A phenylalanine stood on a helix of the target, where hydrophobic side chains from the starting nanobody's CDR1 and CDR3 loops met. That target was a DUF6894 domain-containing protein from Microvirga, possibly just one domain of it. Every structure and outcome we will see was computed, and nothing was measured in an assay.

Target: MPRLFFHVRFDHHSRSRDELGLDFPDVETACAEAVRAAKDLRDEFVAQGQNLRDYVIEVENVSGELVFRLPFSELFDA

Starting nanobody: EVQLQASGGGLVQAGGSLRLSCAASGSDFLIIIAAWYRQSPGKERELVAKSIDGTTNYADSVKGRFTISNDAAKNTVDLQMNSLKPEDTAVYYCNALLLVRDGSRFVVENVWGQGTQVTVSS

The two are predicted to dock like this:
């Protein structure tokens, strides 16, 4: 079960770091969860009047390698 | 479940200082936004200060006098209030937008603390 870390980036030099991570059955499942959580975060950012243009979720593995990058500007509602 | 507890309010003379503290407790979470709001009688709750990973925004009426800080390691959100004026009298509320880890899921929570009264006498 890969352990993946979900960081929220606000600009080029700052992000809220996930120091603990979560175990997932596979990376595909983790990416689906990242998309779901990102939509909820987007709704809260908009509700609070945040300009989320440059915000990004960065998903990294234990080696610090970026396995998934999700800019909030690219979220689509189903 | 995450809870916020605000403290540090009280009675202070104009020109004085107070430091409000908001302690977050509960399971594993990541603070995304930390904020302080205030509400005077007969008025709507207003934003005083907001912090997003060190980037801060302040209401015009408090700029230069108030400083918000948050410490993810200590799970606290503090508001340093200097040069207090009678018009700063209000109930102050801390607020946080959290990404909470629950099993293999992330839960987004917008959590409010109980208010703490600040009274500034002239």
């Amino acid at each position: 079960m890969p352990r993946l870390f979900f960081h929220v980036r606000f600009d080029h030099h700052s992000r809220s770091r996930d120091e603990l991570g979560l175990d997932f059955p596979d990376v595909e499942t983790a990416c689906a969860e990242a998309v779901r959580a990102a939509k909820d975060l987007r709704d809260e950012f908009v509700a609070q009047g945040q300009n989320l243009r440059d915000y990004v979720i960065e998903v990294e593995n234990v080696s610090g390698e970026l396995v998934f990058r999700l800019p909030f500007s690219e979220l689509f509602d189903a | 479940e995450v809870q916020l507890q605000a403290s540090g309010g009280g009675l202070v003379q104009a020109g004085g200082s107070l430091r409000l503290s908001c302690a977050a407790s509960g399971s594993d979470f990541l603070i995304i936004i930390a904020a302080w709001y205030r509400q005077s009688p007969g008025k709507e709750r207003e934003l005083v200060a907001k912090s997003i990973d060190g980037t801060t925004n302040y209401a015009d009426s408090v700029k230069g006098r108030f400083t918000i800080s948050n410490d993810a390691a200590k799970n606290t959100v503090d508001l340093q209030m200097n040069s207090l004026k009678p018009e700063d009298t209000a109930v102050y509320y801390c607020n946080a937008l959290l990404l909470v880890r629950d099993g293999s899921r992330f839960v987004v929570e917008n959590v409010w603390g109980q208010g703490t009264q600040v009274t500034v006498s002239s």

Numbering runs sequentially along each chain, without an antibody scheme, and all mutations are in the binder. The phenylalanine was the target's Phe45, and the site extended from its helix across neighbouring strands and loops.

## Variant 1: F106R

With F106R, the starting design was predicted to remain by far the better binder. Its Phe106, in CDR3, had rested against the target's Phe6, Leu22 and Glu33, and the variant had no reliable pose. Arginine probably brought charge into a spot suited to a nonpolar group.

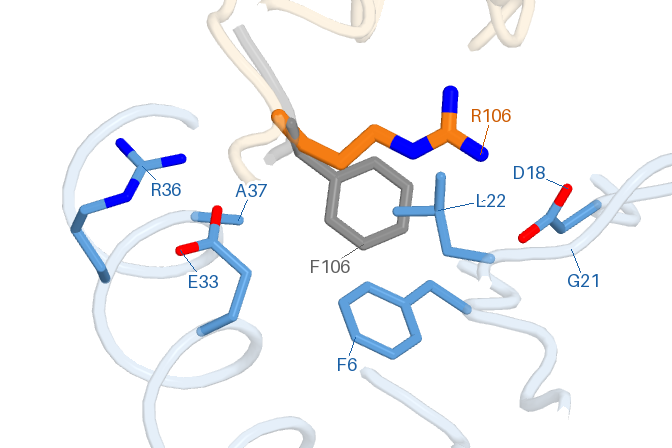
F106R near the target's Phe6, Leu22 and Glu33, with the old side chain gray, the new one orange and target residues blue. These views use one predicted model apiece and draw its polar contacts as dashes; the discussion ignores those that don't recur across predictions.

## Variant 2: L30M

Following L30M, the modelled complex showed improved binding. In CDR1, leucine had touched the target's Ser16 and Arg17. Methionine kept both and reached Asp18, plausibly because it is longer and more flexible. We carried it forward.

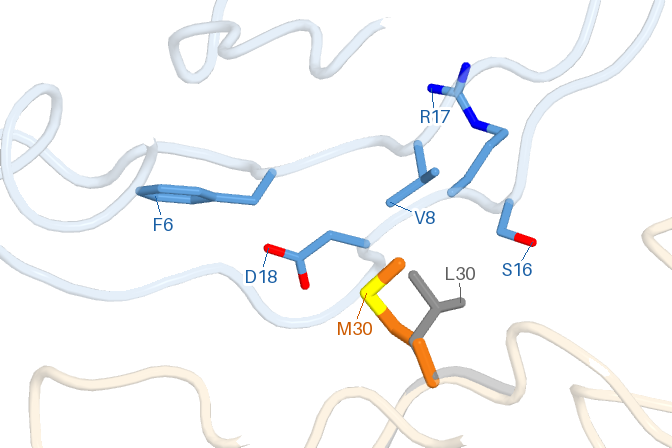
L30M beside the target's Ser16, Arg17 and Asp18.

## Variant 3: D53E+L97N+S104Y

According to the prediction, D53E+L97N+S104Y made the binder far worse at holding the target. Asp53 in CDR2 had hydrogen-bonded to the backbone of target Arg15. In CDR3, Leu97 had lain against target Glu44 and Phe45, while Ser104 only grazed the surface. No trustworthy pose emerged, and we could not single out one mutation.

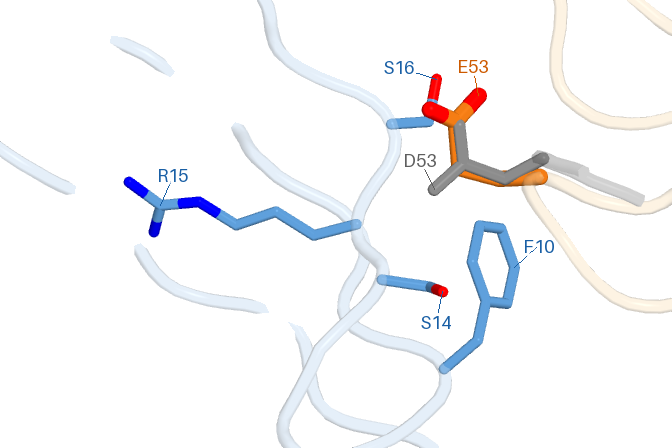
D53E near the target's Phe10, Ser14 and Arg15.

## Variant 4: V108N

V108N, compared with the best design so far, was predicted to reduce affinity sharply. This CDR3 valine had sat against Asp40 and Leu41 on the target's helix. The pose became uncertain, perhaps because a polar amide covers leucine poorly.

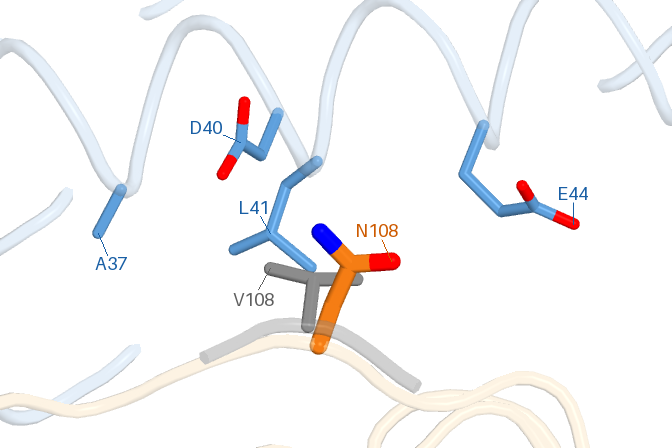
V108N near the target's Asp40 and Leu41.

## Variant 5: R101K

R101K left predicted binding about the same. In CDR3, arginine had touched the target's Leu20 and Leu22 and hydrogen-bonded to its Gly21 backbone. Lysine lost Leu22 but formed a salt bridge with target Asp18, apparently an even trade. Arginine stayed.

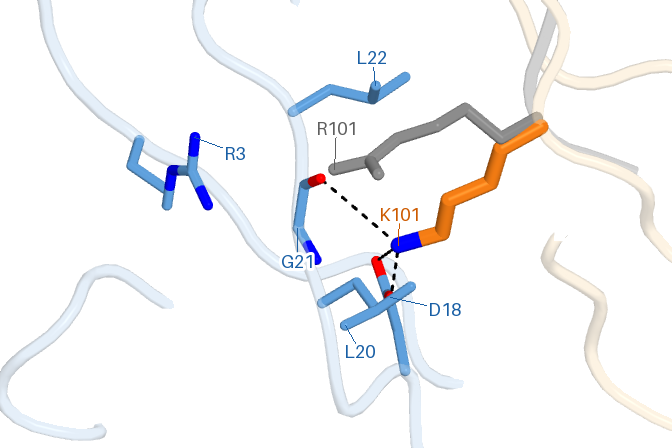
R101K beside the target's Asp18, Leu20, Gly21 and Leu22.

## Variant 6: D28S

With D28S, the best design so far was roughly matched as a predicted binder. Serine scarcely reached target Leu20, which this CDR1 aspartate had leaned on, suggesting that the contact contributed little. We kept aspartate.

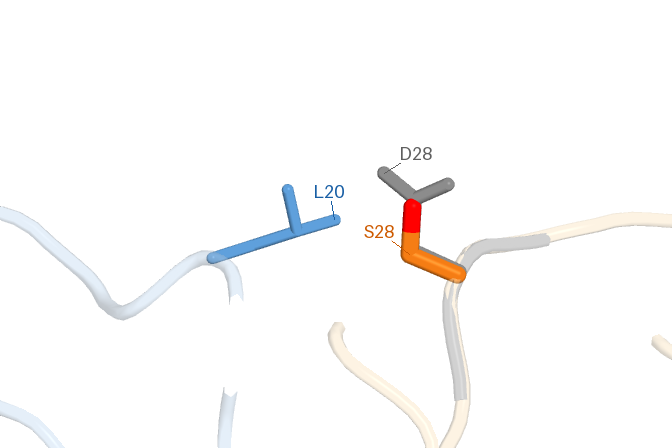
D28S beside the target's Leu20.

## Variant 7: D53M

Following D53M, the computed complex showed severely impaired binding. The binder's aspartate had nestled against target Phe10, Ser14 and Arg15, and the variant found no dependable pose. Methionine's bulk, or its inability to replace the hydrogen bond to the Arg15 backbone, may explain this.

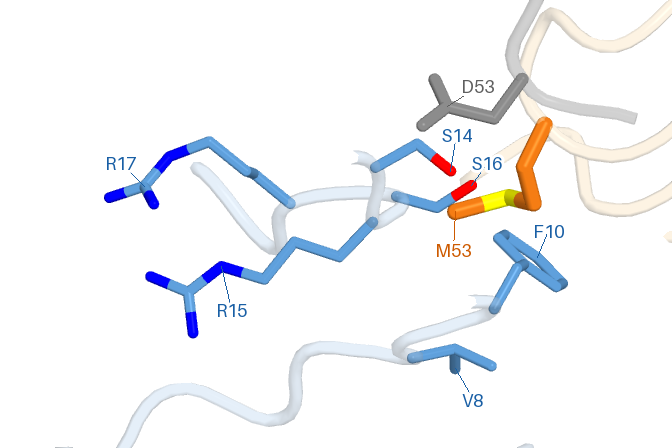
D53M laid onto the earlier design's pose, near the target's Phe10, Ser14 and Arg15.

## Variant 8: M30Y

In the prediction, M30Y made the binder worse at holding the target. Tyrosine kept methionine's contacts and added a hydrogen bond to the backbone of target Phe6. However, binder Asp28 lost target Leu20, and binder Ile52 lost target Gln50. The rigid ring may have shifted the fit at a cost the new bond could not repay.

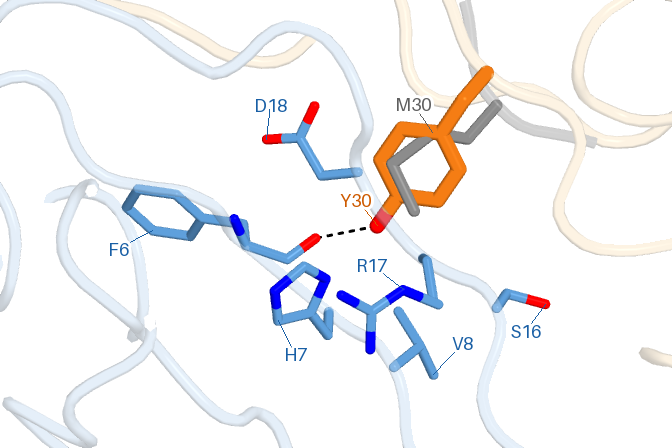
M30Y beside the target's Phe6, Ser16, Arg17 and Asp18.

## Variant 9: N110E

N110E was predicted to weaken affinity greatly against the best design so far. This CDR3 asparagine had hydrogen-bonded to target Glu44. Glutamate cannot normally donate such a bond and would probably repel that acid, which could explain why no credible pose remained.

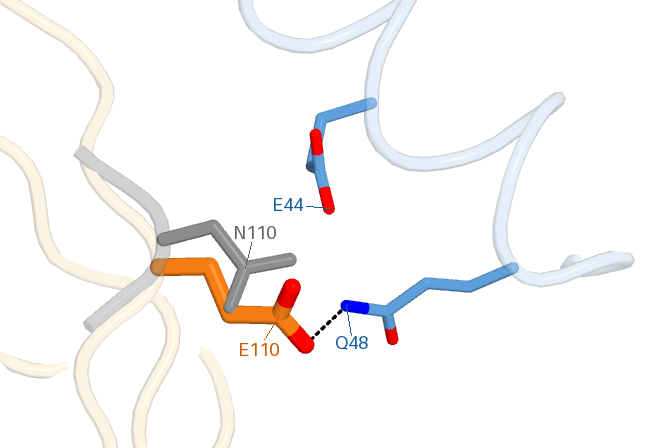
N110E near the target's Glu44 and Gln48.

## Variant 10: D28N+D53S+L99K

D28N+D53S+L99K made the modelled binder bind far worse, with no settled pose. Binder Asp28 had touched target Leu20, Asp53 had bonded to the target's backbone, and Leu99 in CDR3 had brushed target Leu41. Earlier variants made position 53 a stronger suspect than 28, but lysine beside a leucine could also have hurt.

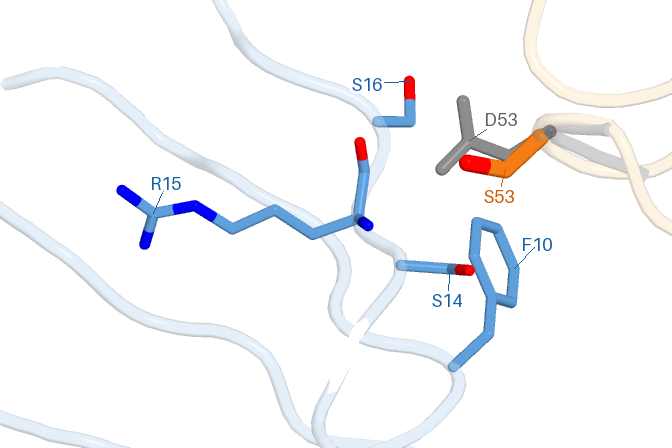
D53S near the target's Phe10, Ser14 and Arg15.

## Variant 11: L99Y+R101Y+F106M

With L99Y+R101Y+F106M, the best design so far was predicted to be outperformed. In CDR3, Tyr99 lay against the target's Ala37 and Leu41, where leucine had hardly made contact. Tyr101 still covered target Leu20 and Leu22, trading the Gly21 hydrogen bond for one to Asp18. Met106 kept phenylalanine's contacts, including backbone hydrogen bonds to target Glu33 and Arg36, and added packing against Glu33 and Ala37.

Elsewhere, the binder's Ile32 and Ile33 left target Phe45, while its Ile32 backbone bonded to target Ser16 and its Thr55 to target Ser14. Fuller packing by CDR3 plausibly helped, though this variant could not apportion the credit. All three mutations went forward.

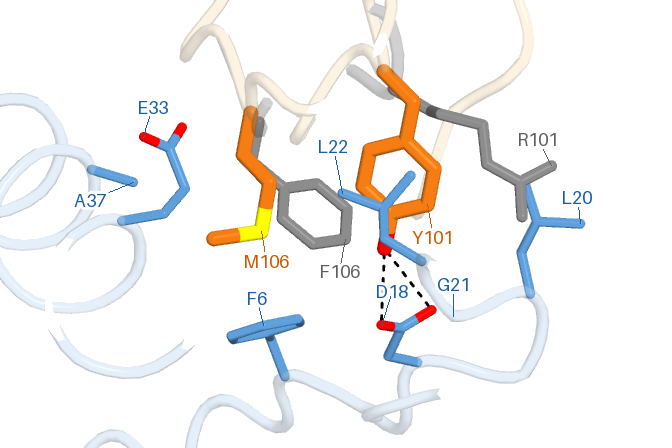
F106M and R101Y among the target's Phe6, Asp18, Leu20, Leu22 and Ala37.

## Variant 12: T55P

Following T55P, predicted binding improved. This CDR2 position gave up its hydrogen bond to target Ser14, and proline made no lasting contact. Yet binder Ile32 and Ile33 regained target Phe45, with Ile32 leaving Phe10. Proline restricts the backbone, so it may have helped indirectly by shaping the loop. We kept it.

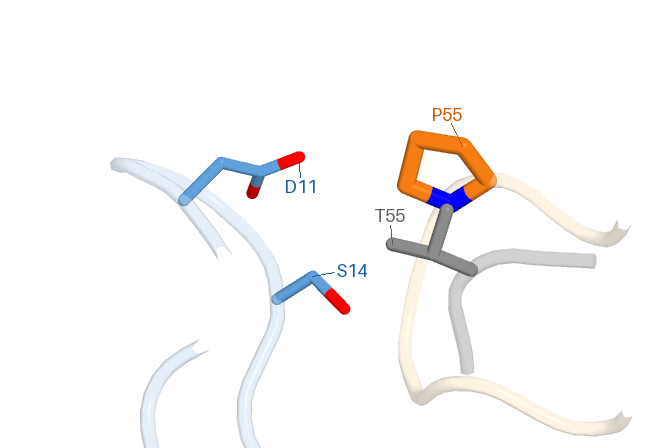
T55P near the target's Asp11 and Ser14, with the old binder laid onto the new pose.

## Variant 13: I33V+Y99V+M106H

According to the prediction, I33V+Y99V+M106H left the binder much worse at holding the target, and its pose was unreliable. Ile33 had touched target Phe10 and Phe45, Tyr99 had covered target Ala37 and Leu41, and Met106 had met target Phe6. Smaller side chains and a polar histidine probably eroded this hydrophobic fit, in unknown shares.

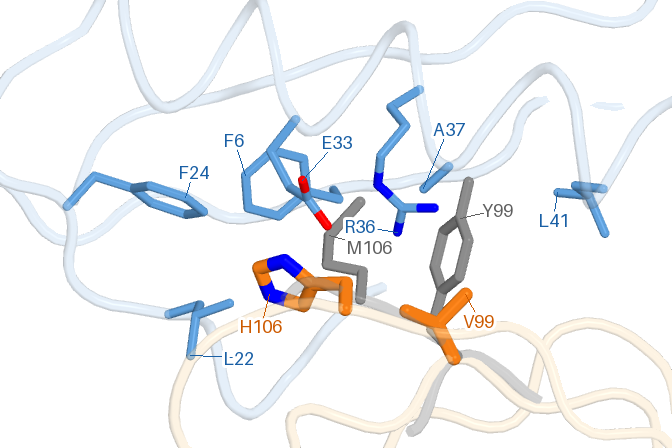
M106H and Y99V laid onto the earlier design's pose, near the target's Phe6, Ala37 and Leu41.

## Variant 14: Y101R

Y101R, compared with the best design so far, was predicted to reduce affinity steeply. Tyrosine had spread over the target's Asp18, Leu20, Gly21 and Leu22, whereas arginine retained only Leu22. Arginine had reached more of this loop in earlier designs, so its fit probably depended on the surrounding mutations.

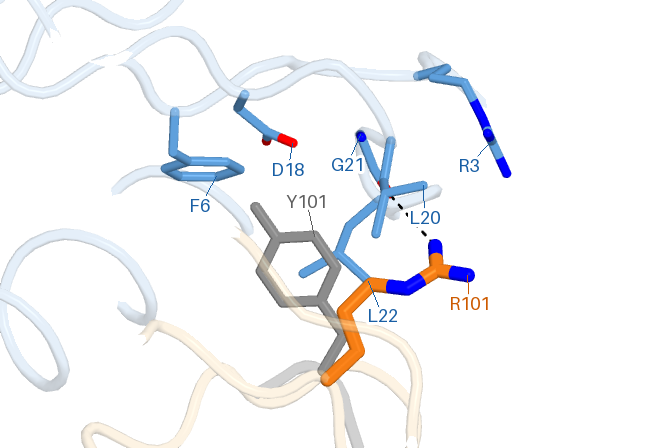
Y101R beside the target's Asp18, Leu20, Gly21 and Leu22.

## Variant 15: Y101F

Y101F made the binder bind much as before in the model. Phenylalanine lost the hydrogen bond to target Asp18 but still lay against Asp18, Leu20 and Leu22. The ring therefore seemed to matter more than the hydroxyl. Tyrosine remained.

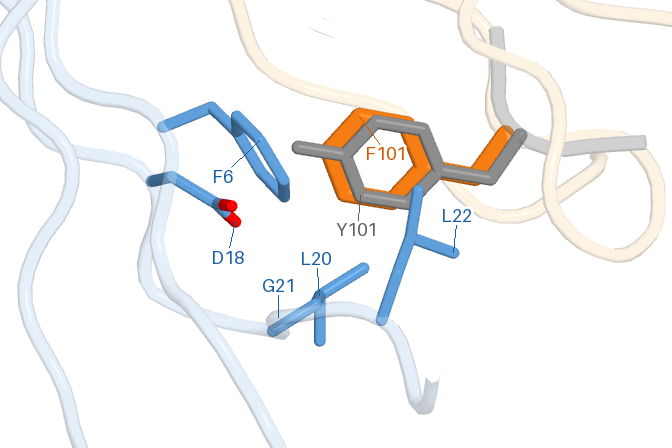
Y101F beside the target's Asp18, Leu20 and Leu22.

## Variant 16: I31H+D53S+L97K

With I31H+D53S+L97K, the best design so far stayed far ahead in predicted binding. Binder Ile31, in CDR1, and Asp53 by now only skimmed the target, while Leu97 pressed against target Leu41, Glu44 and Phe45. Charge on that largely hydrophobic patch was a plausible cause, but with three mutations and no convincing pose we could not be sure.

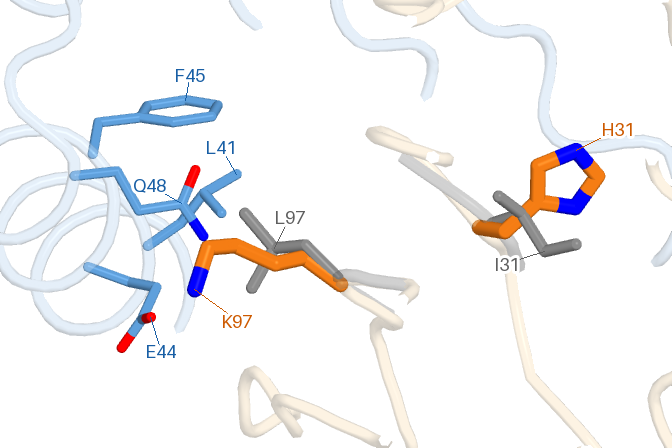
L97K and I31H laid onto the earlier design's pose, with the target's Leu41, Glu44 and Phe45.

## Variant 17: I32E+I33W+P55Y

Following I32E+I33W+P55Y, predicted binding was heavily impaired and the pose was in doubt. Binder Ile32 had fitted against target Val8, Leu41 and Phe45, with Ile33 beside it. Glutamate may have buried a charge, tryptophan may have crowded the site, and tyrosine may have undone proline's effect on the loop.

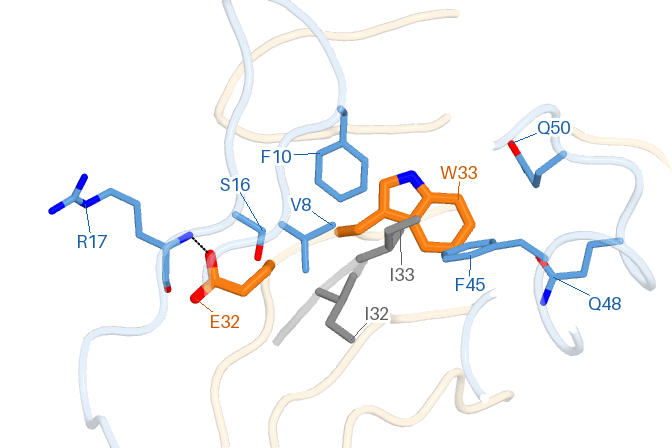
I32E and I33W near the target's Val8, Phe10 and Phe45.

## Variant 18: M106F

In the prediction, M106F made the binder worse at holding the target. Phenylalanine added contact with target Leu22 but lost the backbone hydrogen bond to target Arg36. Binder Met30 also lost target Phe6 and His7, and binder Ile32 lost target Phe45. The ring had been accommodated in earlier designs, but here flexible methionine seemed to let both loops seat better.

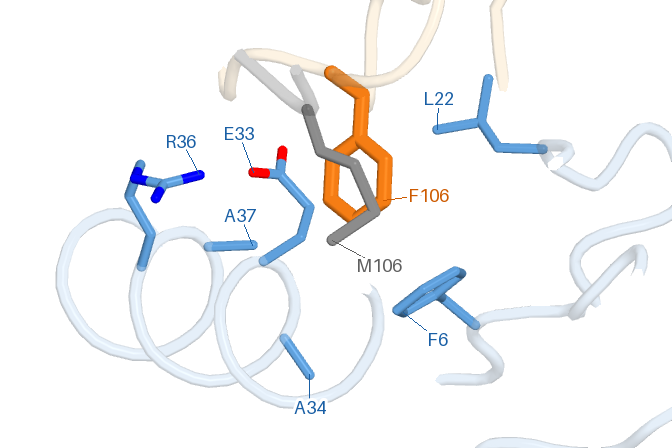
M106F among the target's Phe6, Leu22, Glu33, Arg36 and Ala37.

## What this target wants

The best design overall was variant 12, carrying L30M+T55P+L99Y+R101Y+F106M. It was predicted to bind far better than the start, with a confidently modelled interface.

Final nanobody: EVQLQASGGGLVQAGGSLRLSCAASGSDFMIIIAAWYRQSPGKERELVAKSIDGPTNYADSVKGRFTISNDAAKNTVDLQMNSLKPEDTAVYYCNALLYVYDGSRMVVENVWGQGTQVTVSS

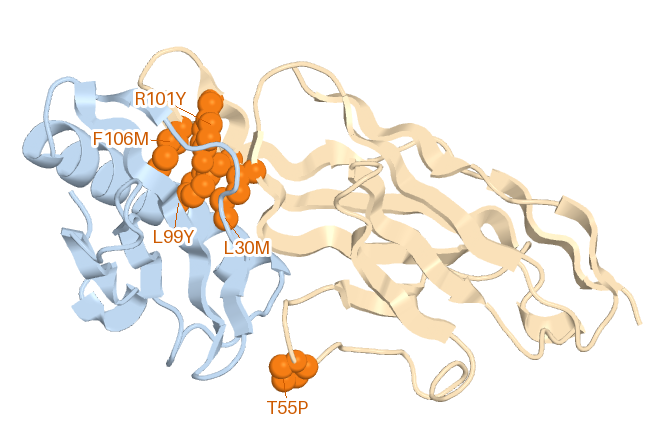
The whole final complex, with the target pale blue, the binder pale orange and side chains that differ from the start as orange spheres.

The predictions favor hydrophobic coverage of the target's helix and adjoining strands. The binder's Ile32, Ile33 and Leu97 surrounded target Phe45, and its Tyr99 and Val108 covered target Leu41, although only Val108 among these was mutated alone. They favor flexible methionines at binder positions 30 and 106, near target Phe6, and, in the final design, an aromatic ring at 101 over target Leu20 and Leu22. They also favor proline at 55, a neutral hydrogen-bond donor at 110 facing target Glu44, and keeping Asp53, despite its light final contact. Position 28 tolerated serine.

They disfavor arginine at 106, a polar amide at 108, an acid at 110 and methionine at 53. Restoring Arg101 or Phe106 lowered predicted binding once their neighbours had changed, and a new hydrogen bond, like that from Tyr30, was no guarantee of a better fit.